The starting design is a helical minibinder of 91 residues, set against the molybdopterin synthase sulfur carrier subunit from Planctomycetota. All structures and binding effects described here are computed; none has been measured.

Target sequence: MKIRVVTMGRHYHETEGLPEFLELQEAASLDDAIDRLGELLSPGASFPGSCLIAVSGKHVGTIASHSAVSLGDGDELMLLAPVAGG

Starting design: NLDANLTDKQIQALAKEQTEKIYKKPKSRLKIIRQLTRLYKEHSGASQDAEYLAELAEKDPERFKKAMNYLLQSMIPSGLASRAVKIVAEN

Structure prediction before any mutation:
Amino acid sequence: MKIRVVTMGRHYHETEGLPEFLELQEAASLDDAIDRLGELLSPGASFPGSCLIAVSGKHVGTIASHSAVSLGDGDELMLLAPVAGG
Amino acid sequence: NLDANLTDKQIQALAKEQTEKIYKKPKSRLKIIRQLTRLYKEHSGASQDAEYLAELAEKDPERFKKAMNYLLQSMIPSGLASRAVKIVAEN
Repeated sequence: MKIRVVTMGRHYHETEGLPEFLELQEAASLDDAIDRLGELLSPGASFPGSCLIAVSGKHVGTIASHSAVSLGDGDELMLLAPVAGG
Repeated sequence: NLDANLTDKQIQALAKEQTEKIYKKPKSRLKIIRQLTRLYKEHSGASQDAEYLAELAEKDPERFKKAMNYLLQSMIPSGLASRAVKIVAEN
């Protein structure tokens, strides 16, 4: 299945190389998507724990603490990075 | 009562409504967003970039509406709904 990835936040350079669309196995979870995106970050980089996450318009928490969510084909994963230190 | 026992659908609807109001107020938009990001910091300890969000409203309205809706959704269930609505309404 394929999901759309939207990243937002000023000066969050770690996400500049992330794809707009991410291929996942069927029945992938939100955690699977986050792990796959983490593999695509620059070496040594990680998403801030306070980065906000939404799935297809619904807030599901942060990188550090979020609801368990099963993803579907055509879902949108949105990440909103905090300002500095977040 | 905006601060008690909202369902997921009510949270999403309220966040959408407030986002559209903010979008329709270009002259006060940055002021509103600064107050909302201050409220968010009180709740979460994390800072969101009010200037970035206000710029996004002009340059990419689709992304702005998603980000602003999502920020509001994170705040509403934490008992901040009436304060957030008041900030939007008063500006």

The binder's fourth helix lies across the target's strands, with A67 against target M8 and L80, Y70 against target A54 and M78, and Q73 hydrogen bonding to the target backbone. From the third helix, Y52 rests on target M8, G9 and R10, while the preceding binder loop reaches target L80 and V83. Salt bridges link binder D8 to target K58, binder D49 and E55 to target R10, and binder K66 to target E76. Each variant is built on the current lead, initially this design.

## Variant 1: A84->V

Binder A84, in the fifth helix, has no steady contact with the target. A84->V is predicted to have a neutral influence on binding and is not kept. Valine makes no lasting contact either, so its extra bulk probably has nothing to engage.

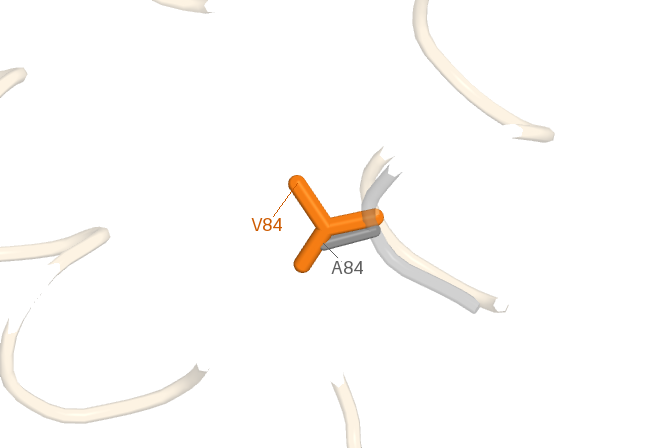
A84->V, with the old side chain gray and the new one orange; target residues, blue in close-ups, are too distant to appear here. Here and below, any dashes link polar atoms that lie close in one sampled model; the text follows the consensus of the predictions, so the two can differ.

## Variant 2: Y52->D

Binder Y52 lies against target M8, G9 and R10 and hydrogen bonds to the G9 backbone. The Y52->D variant is predicted to bind far less strongly than the current lead and is dropped. It cannot be placed reliably on the target. Aspartate is probably too short and polar to replace the ring, and it adds negative charge near binder D49 and E55.

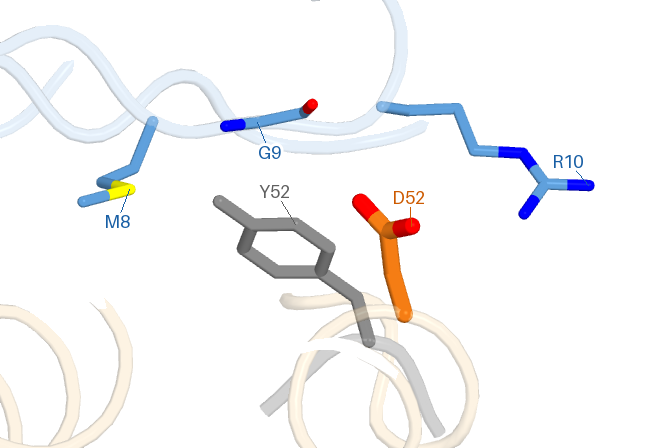
Y52->D beside target M8, G9 and R10.

## Variant 3: E62->Q

Binder E62 belongs to the fourth helix but makes no persistent target contact. Carrying E62->Q, the modelled complex appears about as stable as the current lead, which stays. Glutamine is similarly unengaged, and binder D49 loses its packing against target R10 at no evident cost.

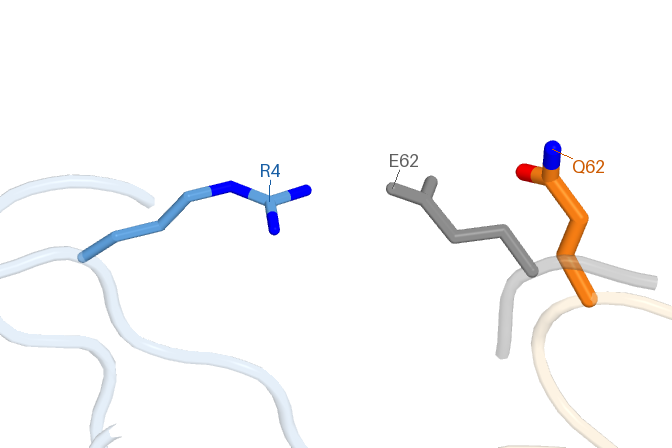
E62->Q with target R4.

## Variant 4: Q73->N

Binder Q73, in the fourth helix, hydrogen bonds to the backbone of target G57 and H59 and leans on H59. Q73->N disfavors predicted binding and is discarded. Asparagine only grazes those residues. It offers the same amide on a side chain one methylene shorter, so reach is the likely problem.

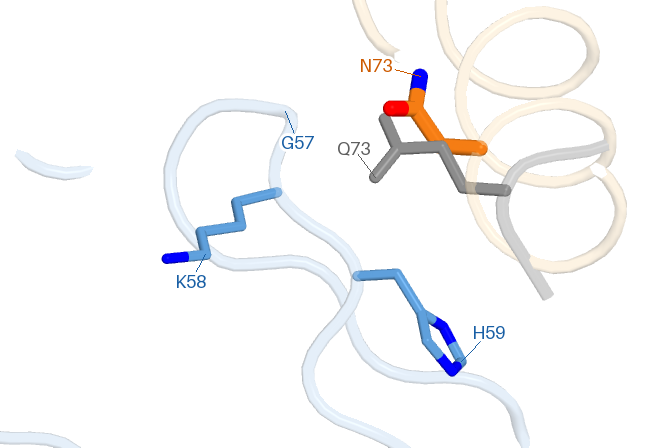
Q73->N beside target G57, K58 and H59.

## Variant 5: Y70->F

Binder Y70, in the fourth helix, touches target A54 and M78. The Y70->F variant is expected to bind about as strongly as the current lead, so tyrosine stays. Phenylalanine keeps those partners and adds target L52, I53, H59 and L80. The patch is largely hydrophobic, yet wider contact with it brings no clear gain.

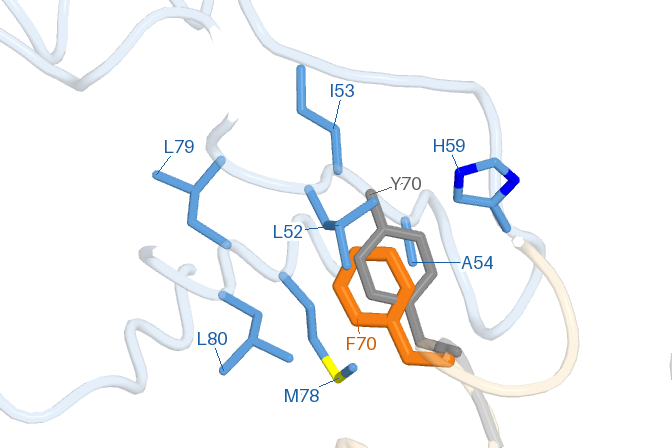
Y70->F among target L52, I53, A54, H59, M78 and L80.

## Variant 6: S47->V, R63->E, Q73->D

Binder loop residue S47 shares a backbone hydrogen bond with target V83. In the binder's fourth helix, R63 touches target M8, and Q73 bonds to target G57 and H59. Carrying S47->V, R63->E and Q73->D, the computed complex appears less stable than the current lead, and the set is dropped. No dependable pose emerges. Aspartate at 73 is a suspect, being as short as asparagine and lacking its donor group, but any of the changes could contribute.

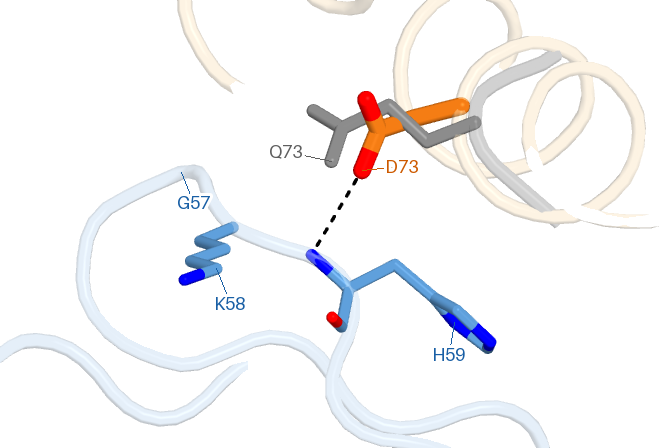
Q73->D beside target G57, K58 and H59.

## Variant 7: Q48->F

Binder Q48, in the loop before the third helix, touches target L80. Q48->F is predicted to favor binding, and this variant becomes the current lead. The ring meets target L52, L80, A81 and P82, while binder Y40 gives up its contact with L52. That nonpolar surface probably suits an aromatic ring better than an amide, which is costly to take out of water.

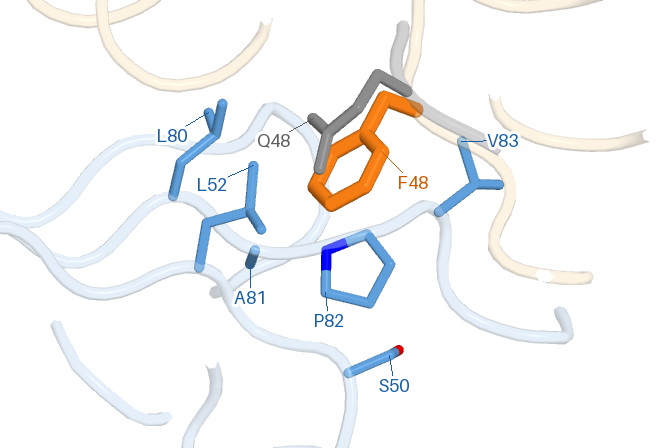
Q48->F with target S50, L52, L80, A81, P82 and V83.

## Variant 8: S78->H

Binder S78 follows the fourth helix, in a loop, and has no regular partner on the target. In the prediction, the S78->H variant binds about as strongly as the current lead, and it is not adopted. Histidine finds no partner either, which likely explains the indifference.

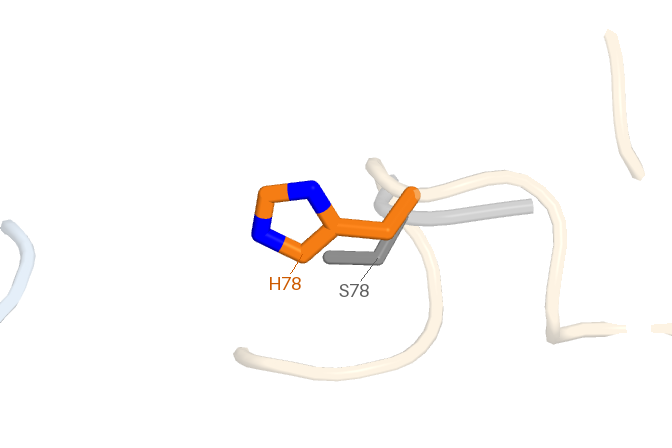
S78->H, with no target residue near enough to draw.

## Variant 9: D8->Y, A46->L, N69->L

Binder D8, in the first helix, forms a salt bridge with target K58. Binder loop residue A46 brushes target S50, and fourth-helix N69 brushes target G57. Together, D8->Y, A46->L and N69->L disfavor computed binding, and none is kept. Binder L46 now rests against target S50, but Y8 hardly reaches target K58 and L69 has no stable contact. The lost salt bridge is a plausible cause, though it is not tested alone.

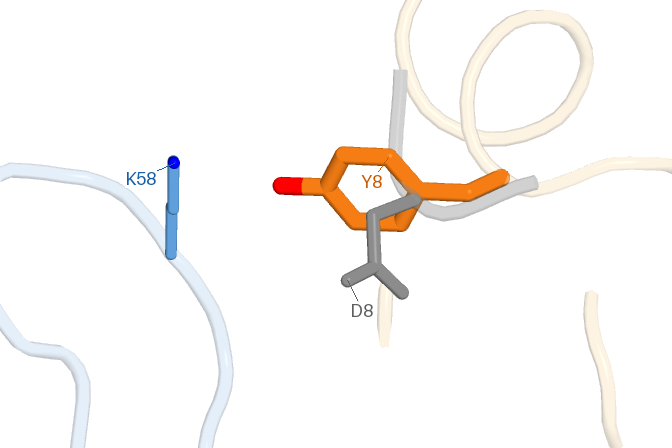
D8->Y beside target K58.

## Variant 10: L71->R

In the current lead, binder L71 of the fourth helix sits against target L52. With L71->R, the modelled complex appears far less stable, and leucine stays. There is no trustworthy pose to inspect, but a long, charged side chain would likely be hard to accommodate by the hydrophobic patch that binder F48 also uses.

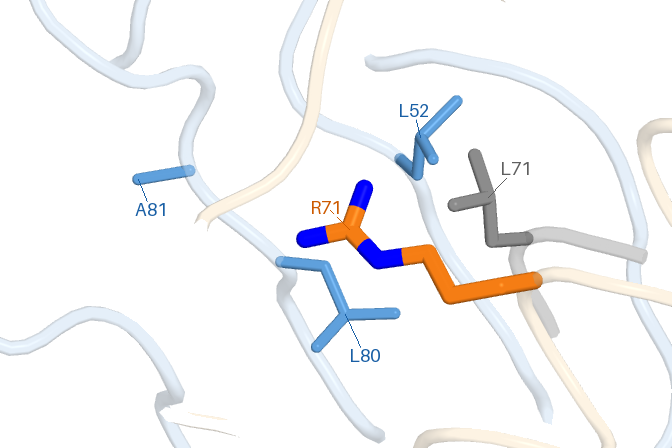
L71->R with target L52, L80 and A81.

## Variant 11: Q12->R, S44->M, S74->A

Binder Q12, in the first helix, skims target G57 and K58. Binder S44, in the second, has no steady contact, and S74, in the fourth, touches target H59. The variant with Q12->R, S44->M and S74->A is predicted to bind far more strongly than the current lead and replaces it.

Binder R12 lightly touches target S56, G57 and K58, M44 remains unengaged, and A74 still meets target H59. Binder Y70 also gains a hydrogen bond to the target G57 backbone. These modest differences do not readily explain so large a gain. Alanine and methionine favor helices more than serine does, which may help, but no single change can be credited.

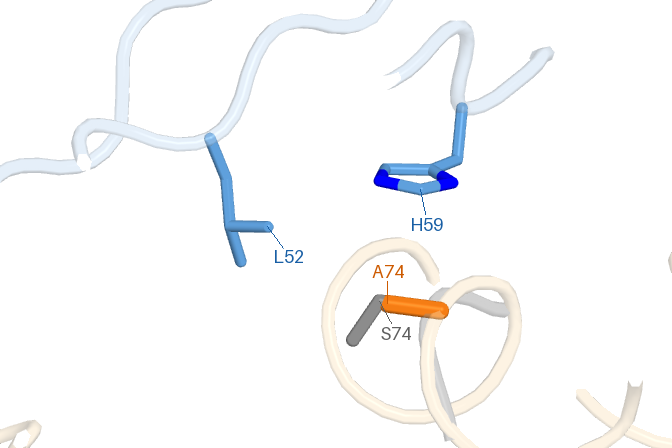
S74->A beside target L52 and H59.

## Variant 12: Y52->F, E55->R, L56->I

Along the binder's third helix, Y52 covers target M8, G9 and R10, E55 pairs with target R10, and L56 just reaches target M8. Combining Y52->F, E55->R and L56->I is predicted to disfavor binding, so the current lead stands. Binder I56 settles against target M8, but F52 loses both that residue and the hydrogen bond to target G9. Binder R55 puts positive charge beside target R10. The missing hydroxyl and the reversed charge could each be responsible.

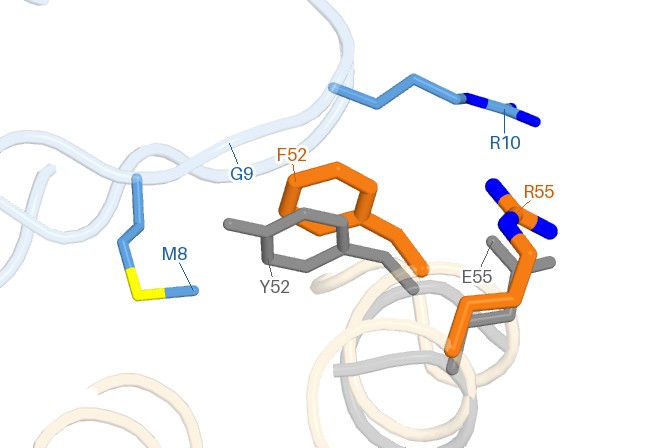
Y52->F and E55->R with target M8, G9 and R10.

## Variant 13: M44->S, F48->Q, A74->S

Binder M44 has no lasting contact, F48 covers target L52, L80, A81 and P82, and A74 meets target H59. With M44->S, F48->Q and A74->S restoring the starting residues, the computed complex appears far less stable than the current lead, which is retained.

Binder Q48 reaches only target L80, S74 still touches target H59, and S44 stays unengaged. Binder Y70 loses its bond to target G57. Removing the ring at 48 probably contributes, given its earlier benefit alone. Binder R12 is still present, so it apparently cannot sustain the accumulated gain by itself.

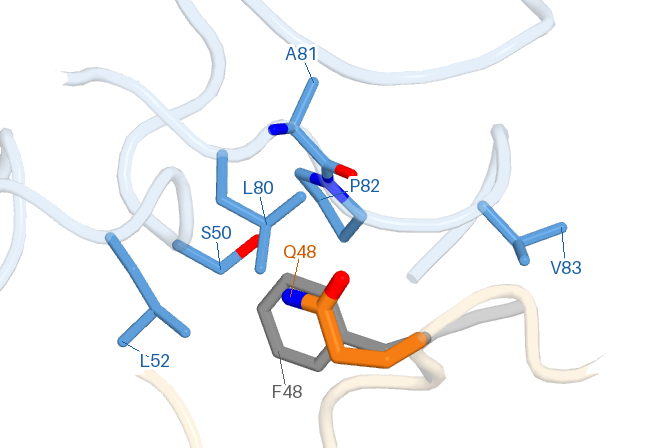
F48->Q with target S50, L52, L80, A81, P82 and V83.

## Variant 14: Y52->Q

Binder Y52 still spans target M8, G9 and R10, bonding to the G9 backbone. The Y52->Q variant is expected to bind less strongly than the current lead and is set aside. Glutamine touches only G9, without the hydrogen bond, and the salt bridge from binder E55 to target R10 disappears. The replacements tried here suggest that the site suits tyrosine's combination of a broad ring and a distal hydroxyl.

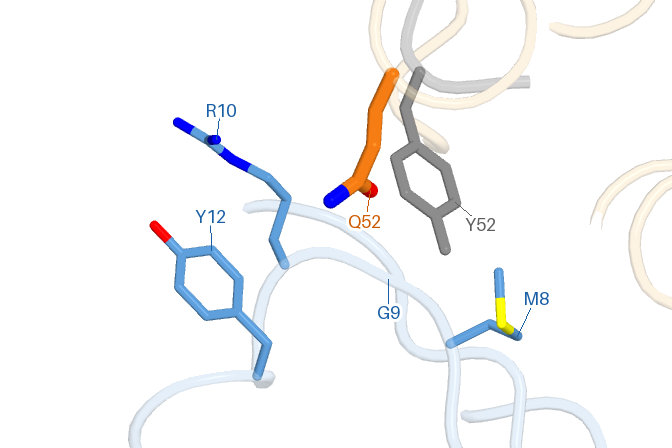
Y52->Q beside target M8, G9, R10 and Y12.

## Variant 15: Y70->L

Binder Y70 now contacts target A54, G57 and M78 and hydrogen bonds to the G57 backbone. Y70->L favors predicted binding and is carried into the current lead. Leucine gives up that bond and nestles among target L52, I53, A54, H59 and M78. Binder K66 gains contact with target M78, and target L52 now meets binder A74 rather than L71.

Phenylalanine reaches much the same patch without benefit, so leucine's smaller, branched shape may matter more than hydrophobicity alone. The comparison is imperfect because the two changes are made on different leads.

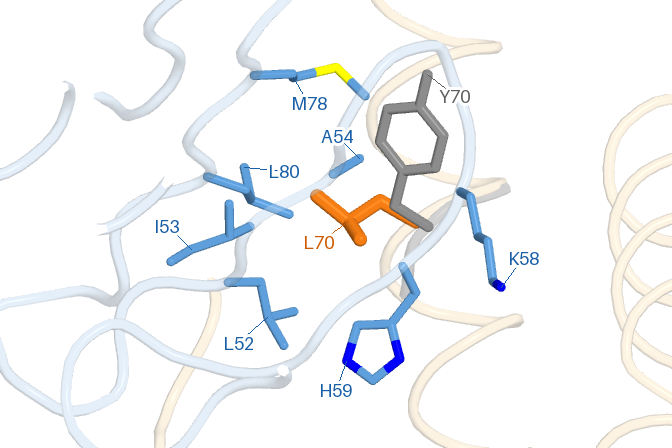
Y70->L among target L52, I53, A54, K58, H59, M78 and L80.

## Variant 16: Q10->E

Binder Q10, in the first helix, makes no sustained target contact. Carrying Q10->E, the modelled complex appears about as stable as the current lead, and glutamine stays. Glutamate also lacks a partner, so its charge probably lies too far from the target to matter.

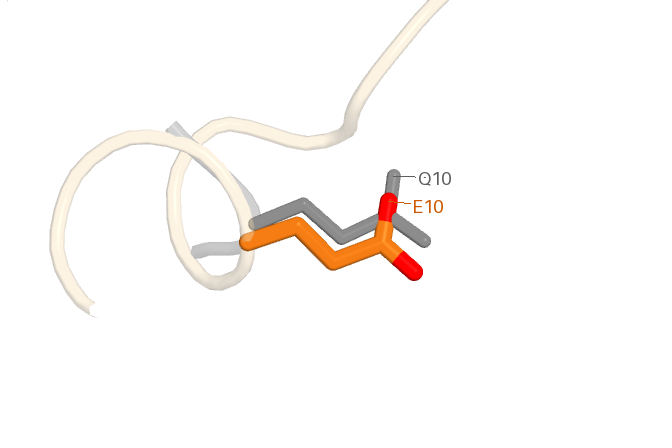
Q10->E, with no target residue close enough to show.

## What this target wants

The best design is variant 15, which carries Q12->R, S44->M, Q48->F, Y70->L and S74->A. It is predicted to bind far better than the start, with a confidently modelled interface.

Final design: NLDANLTDKQIRALAKEQTEKIYKKPKSRLKIIRQLTRLYKEHMGASFDAEYLAELAEKDPERFKKAMNLLLQAMIPSGLASRAVKIVAEN

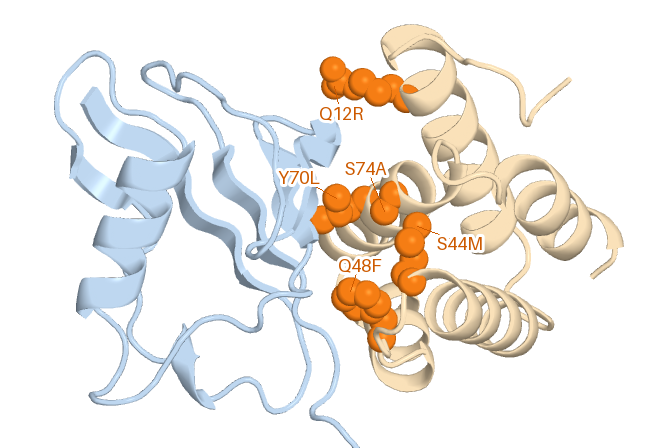
The whole final complex, with the target pale blue, the binder pale orange and the side chains that differ from the start as orange spheres.

The predictions favor well-fitted nonpolar side chains over the target's strands and adjoining loop: phenylalanine at binder 48 against target L52, L80, A81 and P82, and leucine at binder 70 around target A54 and M78. They also favor polar groups long enough to reach the target backbone, with tyrosine at binder 52 for target G9 and glutamine at binder 73 for target G57 and H59.

Binder R12, M44 and A74 are favored as a set. Acidic residues at binder 8 and 55, facing target K58 and R10, look worth keeping, although that evidence comes from combined changes. The predictions argue against shortening binder Q73, trading Y52 for a smaller polar residue, or putting arginine in place of L71, and they show little to gain from the changes tried at the unengaged binder positions 10, 62, 78 and 84.